The target is a putative transcriptional regulator from Alteromonadales, possibly a single domain of the full protein.

Target sequence: MQSFLLSERERLGLKQKDVFEFIGVNKATYYRWESGNPIPSDKLNELSKLGFDVNYVVTGQRDSVAINKQNYDRAMRIVMLYVIKSGREVADPDMFVQVVNEVYQVIEFCEQNNKEIDQVEIGAKVINLFAA

The site is a largely helical surface where hydrophobic side chains lie among charged ones. An 80-residue minibinder meets it with helices 1 and 3.

Starting binder: NEEEEEDRIFIFLKRWARRILRFFYRRIKKKKPGITEKQFNKAYKAALKKIKKKAVKSPNFVATVLDIIKGTVKKLLKAA

The two are predicted to dock like this:
Amino acid sequence: MQSFLLSERERLGLKQKDVFEFIGVNKATYYRWESGNPIPSDKLNELSKLGFDVNYVVTGQRDSVAINKQNYDRAMRIVMLYVIKSGREVADPDMFVQVVNEVYQVIEFCEQNNKEIDQVEIGAKVINLFAA
Amino acid sequence: NEEEEEDRIFIFLKRWARRILRFFYRRIKKKKPGITEKQFNKAYKAALKKIKKKAVKSPNFVATVLDIIKGTVKKLLKAA
Repeated sequence: MQSFLLSERERLGLKQKDVFEFIGVNKATYYRWESGNPIPSDKLNELSKLGFDVNYVVTGQRDSVAINKQNYDRAMRIVMLYVIKSGREVADPDMFVQVVNEVYQVIEFCEQNNKEIDQVEIGAKVINLFAA
Repeated sequence: NEEEEEDRIFIFLKRWARRILRFFYRRIKKKKPGITEKQFNKAYKAALKKIKKKAVKSPNFVATVLDIIKGTVKKLLKAA
């Protein structure tokens, strides 16, 4: 009966009126959403502007880890550039994927914690560890 | 504060090292099935002690952990 939308609103300390007035829907429509009715995707976007965790509102999962596309692309480029430069043969796609993912984990952690690293050096060390 | 930062670094390095070492253990076991979970756990615990002692406070903590992992993989290969 109680929705993830209601739980998230209460976490943010917002009143229902604060929310439905901001996103421009009538009271009855908003109350139906808090009772479990589907929320239109454009309204989910509006909720995010108020600080709602839309992933939690939809799924009930709060600790799911979203992939940062820019950092994943960065990890991919670092690994691929090293493979090209070193002339190493990539015969094992599972190893390649693992290397990219481990470089990604480091880039993400350091960015989130304001830690400076030499990403090219770290990528090389990860690749060399796995290729040995 | 600095103690909280060190705890976050250690938690990350612990999880990261375990993921990498588990990958290598699985590949070693496929080629040399005699290697055991007991041998893995011994090597992993030794690696964690080195990570906590040498890496967490290091400005180059990622590079330090990778060196520790490399040494740990070599020990697993010799044990197999």

Every structure and binding outcome described here comes from prediction rather than measurement.

On binder helix 1, I9, F12, W16, I20, F23 and F24 form a nonpolar stripe across a surface that includes target F109, V106, M95, L129 and F130. Binder E5, R19 and R27 form salt bridges with target K115, E102 and D92, respectively. From helix 3, F61 rests on target F109 and K115, while D67 pairs with target K125. This design is the first running best.

## Trial 1: L66Q+K70W

With L66Q+K70W, the design is predicted to bind far worse. In the running best, L66 on helix 3 lies against target K125 and V126, and binder K70 against target L129. The variant has no reliable pose, so its contacts cannot be read. A polar amide may suit the surface at target V126 poorly, or the tryptophan may be too bulky.

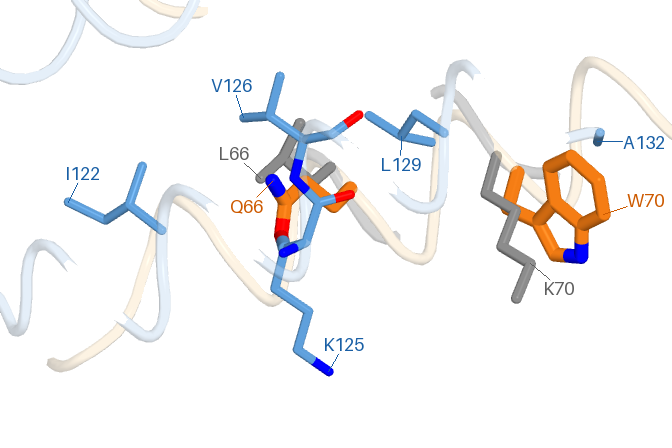
L66Q+K70W near target K125, V126 and L129, with old side chains in gray, new ones in orange and target residues in blue. The close-ups each come from a single predicted structure, whose polar contacts are dashed; a bond that most other predictions lack is treated as absent in the text.

## Trial 2: I20H+L66V

Predicted affinity falls steeply with I20H+L66V. On helix 1, H20 keeps isoleucine's contacts with target E102 and F130 and adds L129. On helix 3, V66 trades target V126 for L129, which binder K70 no longer touches. Histidine's polarity and valine's shorter reach are both plausible costs on this partly hydrophobic surface.

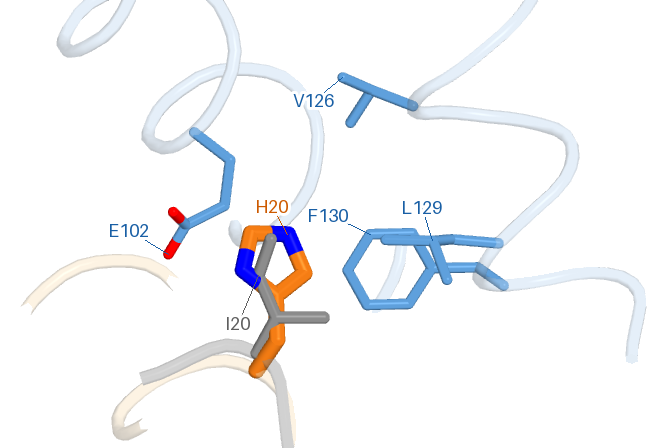
I20H beside target E102, V126, L129 and F130.

## Trial 3: F12I+F23I

The calculation strongly disfavors F12I+F23I, both on helix 1. Binder F12 spans target Q105, V106 and F109, whereas I12 reaches only F109. Binder position 23 likewise loses target M95 and Q98 and keeps F130. The pose shifts, breaking the salt bridge from binder E5 to target K115. Isoleucine is hydrophobic too, but apparently cannot replace the breadth of these rings.

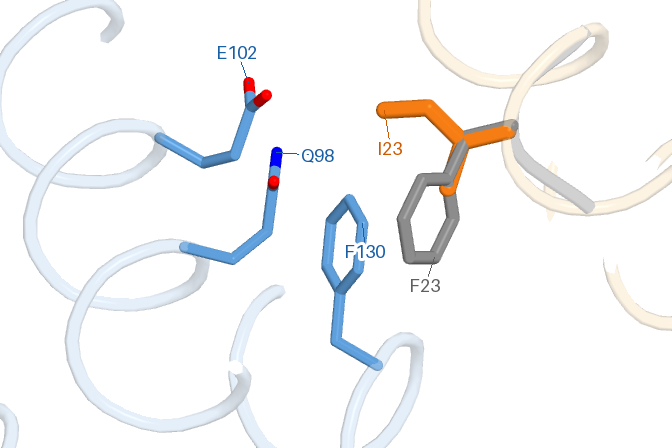
F23I near target Q98, E102 and F130, with the old binder overlaid on the new pose.

## Trial 4: I20L+D67E

The predicted effect of I20L+D67E is negative. Binder L20 touches target E102 and F130 just as isoleucine does, but binder E67 fails to keep aspartate's salt bridge to target K125. Binder W16 also loses packing against target E102 and V126. Both mutations preserve chemical class, which suggests that side-chain shape or length matters here.

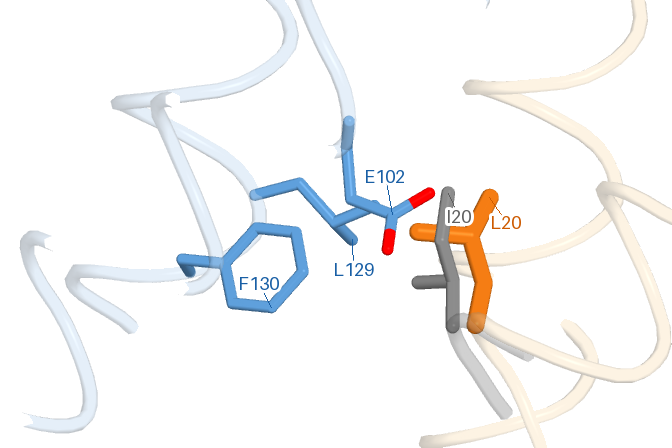
I20L with target E102, L129 and F130.

## Trial 5: E5M+F61L+D67E

E5M+F61L+D67E is predicted to be very harmful, and no dependable pose emerges. Methionine removes the binder charge that pairs with target K115, leucine replaces the ring lying on target F109 and K115, and glutamate lengthens the partner of target K125. Any of these could contribute.

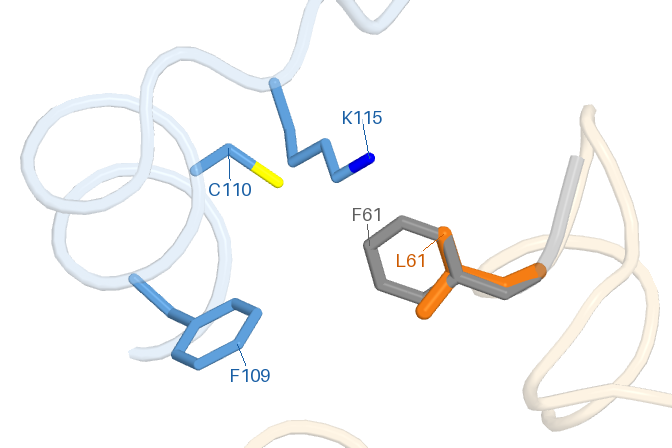
F61L near target F109, C110 and K115, with the variant placed on the earlier pose.

## Trial 6: R19L+I20L+D67N

The variant R19L+I20L+D67N is predicted to bind much worse. Its placement is uncertain, but neutral side chains cannot reproduce the salt bridges from binder R19 to target E102 and from binder D67 to target K125. Losing a charge pair on each helix is a likely cost, though the reshaped side chain facing target F130 may add to it.

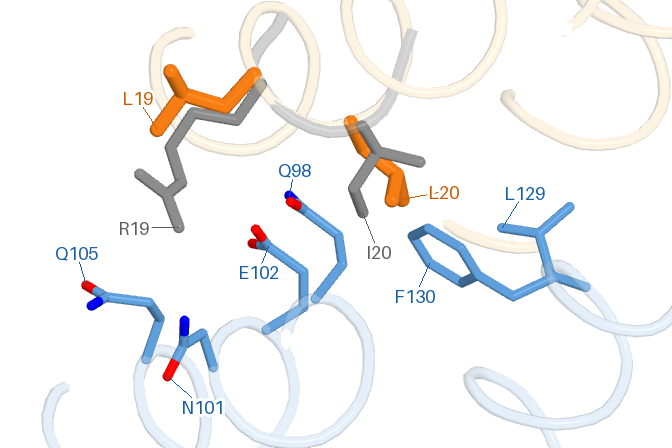
R19L+I20L near target Q98, E102 and F130, with the variant set on the earlier pose.

## Trial 7: I9Q+F12L+A63D

For I9Q+F12L+A63D, predicted affinity falls sharply, leaving no trustworthy model of the complex. Binder I9 and F12 both cover target F109 in the running best, so a polar glutamine and a smaller leucine probably weaken that cover. Binder A63 touches target K125, and any attraction an aspartate offers there does not rescue the combination.

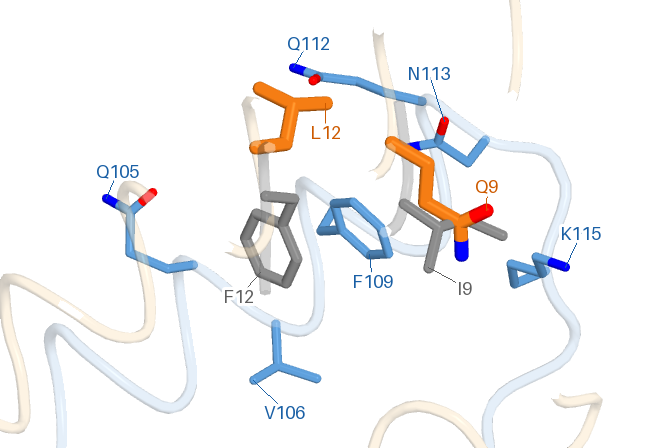
I9Q+F12L beside target Q105, V106 and F109.

## Trial 8: E5Y+F12A+R19P

E5Y+F12A+R19P has a strongly negative predicted effect, and the binder cannot be placed with confidence. Helix 1 gives up its charged partners for target K115 and E102, along with the ring over target V106 and F109. Proline, which lacks a backbone amide hydrogen, may also distort the helix.

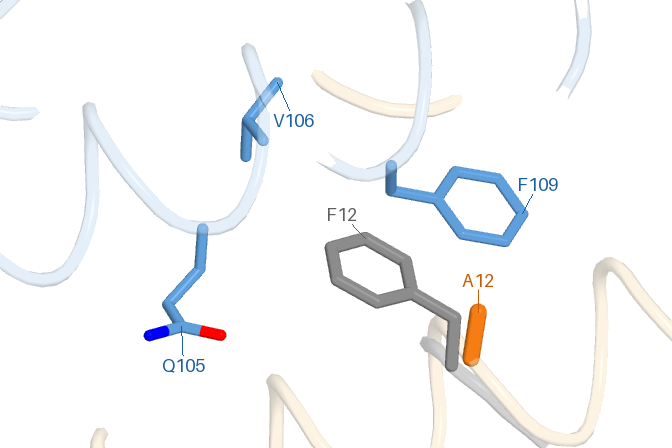
F12A facing target Q105, V106 and F109, with the variant superposed on the earlier pose.

## Trial 9: D7L+F24L+A63S

With D7L+F24L+A63S, the design is predicted to bind better. Binder D7 has no stable partner, but L7 settles against target F22 and L50, a further hydrophobic patch. Along the same helix, binder E4, I11 and K14 gain contacts with target F22, L14 and the G13 backbone, respectively.

Binder L24 retains phenylalanine's contacts with target L129 and F130, and S63 on helix 3 hydrogen-bonds to target K125, which alanine only touches. The wider interface is a plausible explanation, although no mutation is tested alone. All three are carried forward in the new running best.

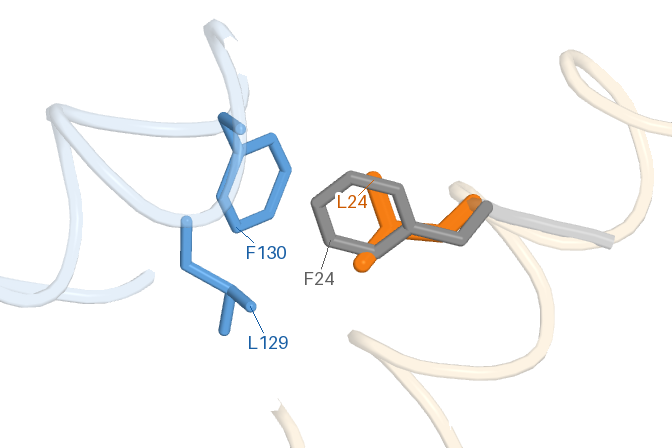
F24L beside target L129 and F130, with the old binder overlaid on the new pose.

## Trial 10: E4Y+F61D+L66K

E4Y+F61D+L66K is heavily disfavored by the calculation, which finds no convincing pose. Binder F61 lies on target F109 and K115, and binder L66 on target I122, K125 and V126. Charges at these helix 3 positions would probably be costly to strip of water. The effect of tyrosine at binder position 4, next to target F22, is unclear.

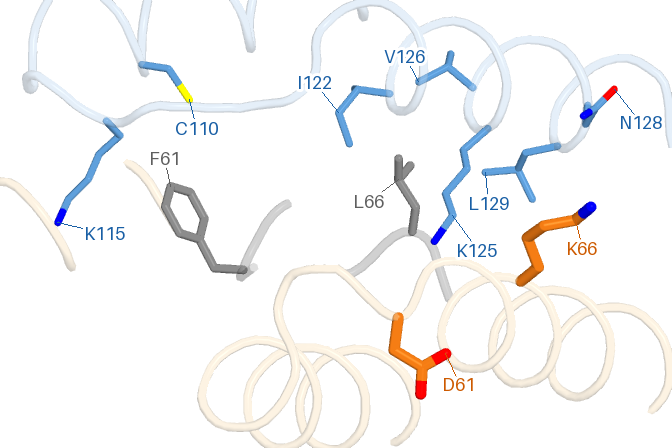
F61D+L66K near target K115, I122, K125 and V126, with the variant placed on the earlier pose.

## Trial 11: K70L+L77K

Predicted affinity rises with K70L+L77K, both on helix 3. Binder L70 keeps lysine's contact with target L129 and adds N128. Binder L77 has no lasting contact, whereas K77 rests on target A132 and hydrogen-bonds to the backbone of A131 and A132.

The exchange seems to put leucine where packing is available and lysine where backbone oxygens can accept hydrogen bonds. Although binder I20 and F23 lose touch with target F130, the pair joins the running best.

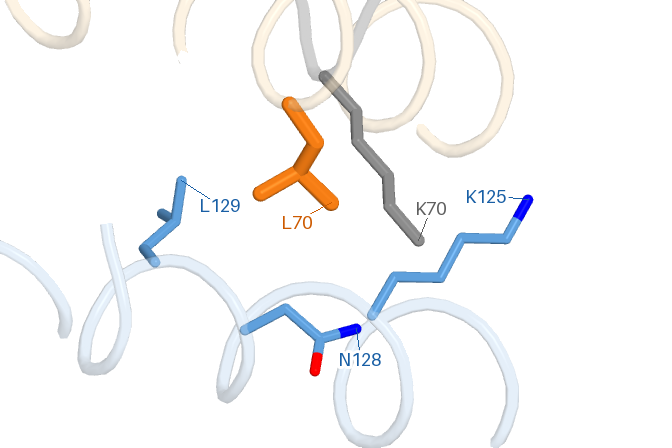
K70L with target K125, N128 and L129.

## Trial 12: I9A+I11V+I20V

I9A+I11V+I20V is predicted to be harmful. Each mutation shortens a helix 1 side chain: A9 only grazes target F109, V11 keeps target L14 but loses L50, and V20 keeps target E102 but loses L129. Thinner hydrophobic packing probably accounts for the result, though the positions need not contribute equally.

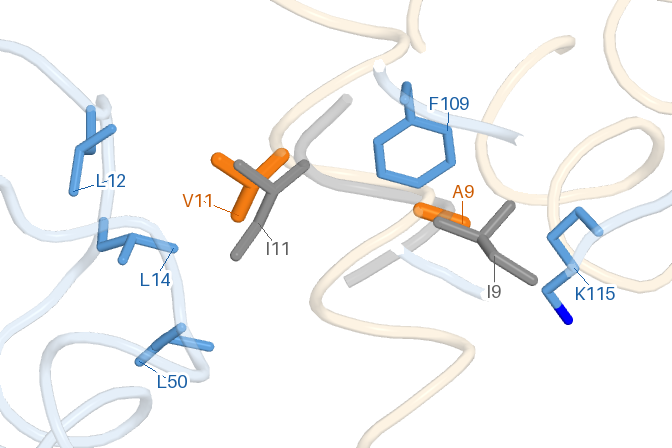
I9A+I11V near target L14, L50 and F109.

## Trial 13: E4K+E5L+L70F

The predicted effect of E4K+E5L+L70F is negative. Binder K4 turns a like-charge approach to target E46 into a salt bridge. However, binder L5 gives up the bridge to target K115 and touches N113 instead, while binder F70 keeps target L129 but loses N128. These losses appear to outweigh any benefit of the new charge pair.

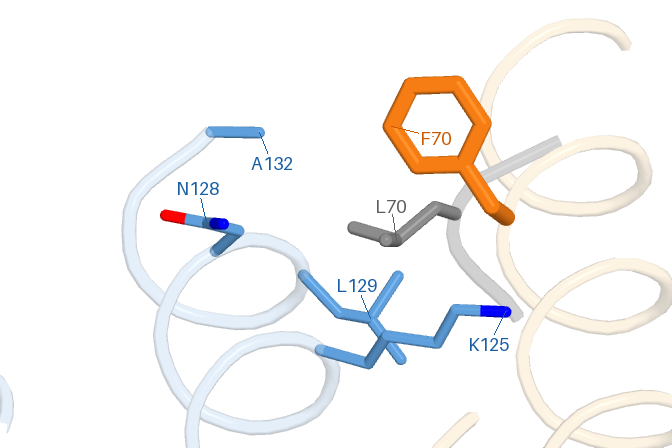
L70F beside target K125, N128, L129 and A132.

## Trial 14: E4M+E5Y+R15V

With E4M+E5Y+R15V, predicted affinity falls a long way. Binder M4 still touches target F22 and removes the like charge near target E46. Binder Y5 stays against target K115 but cannot form a salt bridge. Binder R15 lies on target L12, close to the positive R11, whereas V15 scarcely reaches either. The lost bridge and reduced packing may both matter.

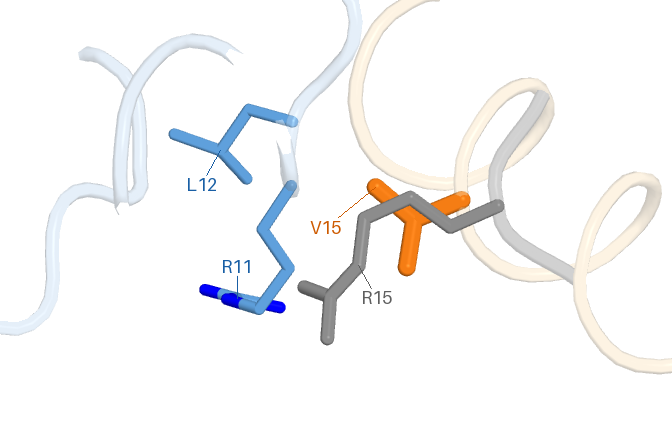
R15V facing target R11 and L12.

## Trial 15: E4K+R15N

E4K+R15N leaves predicted affinity about the same, and the running best stands. Binder K4 again pairs with target E46. Binder N15 stays against target L12, hydrogen-bonds to its backbone and removes the charge near target R11. The contacts do not clearly explain why no gain follows. Binder E5 loses packing on target K115 but keeps its salt bridge, unlike in trials 13 and 14.

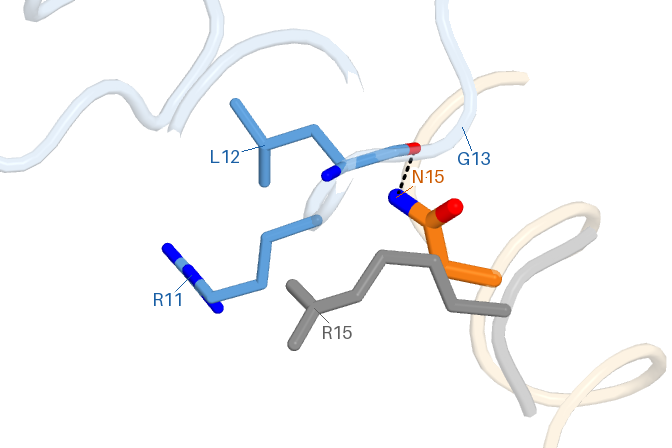
R15N with target R11, L12 and G13.

## Trial 16: I11N+W16R

I11N+W16R is predicted to be harmless but no real improvement, and is not carried forward. Binder N11 only brushes target L14 and L50, where isoleucine packs. Binder W16 hydrogen-bonds to target E102 and lies on E102 and V106; R16 instead forms a salt bridge with target E102 and rests on Q105. The charge pair may offset lost packing, or both positions may simply be tolerant.

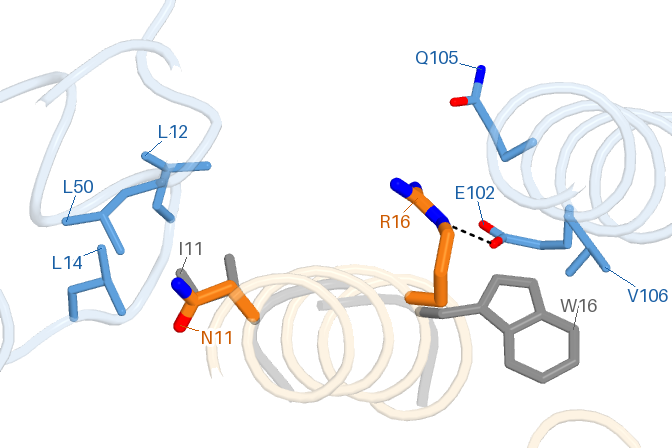
I11N+W16R near target L14, L50, E102 and Q105.

## The resulting design

The overall best is the design from trial 11, which carries D7L+F24L+A63S+K70L+L77K and is predicted to bind far better than the start, with a confidently modelled interface.

Final binder: NEEEEELRIFIFLKRWARRILRFLYRRIKKKKPGITEKQFNKAYKAALKKIKKKAVKSPNFVSTVLDIILGTVKKLKKAA

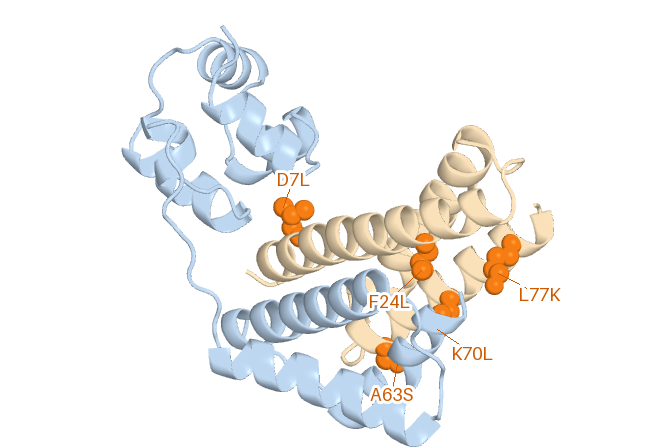
The whole final complex, with the target in pale blue, the binder in pale orange and side chains that differ from the start as orange spheres.

The predictions favor a hydrophobic core spread over both binder helices: aromatic rings at 12, 23 and 61, and full-sized aliphatic side chains at 9, 20 and 66. Leucines at binder positions 7 and 70 extend the packing to target F22, L50 and N128. Because mutations are always combined, these position-by-position preferences remain inferences.

Around that core, the favored binder keeps E5, R19 and D67 opposite target K115, E102 and K125, and offers hydrogen bonds from S63 and K77. Binder positions 4, 11, 15 and 16 show some latitude. The calculation disfavors combinations that shrink the core rings, put polar or charged groups at binder 61 or 66, or remove the established salt bridges, and a new salt bridge elsewhere does not guarantee higher predicted affinity.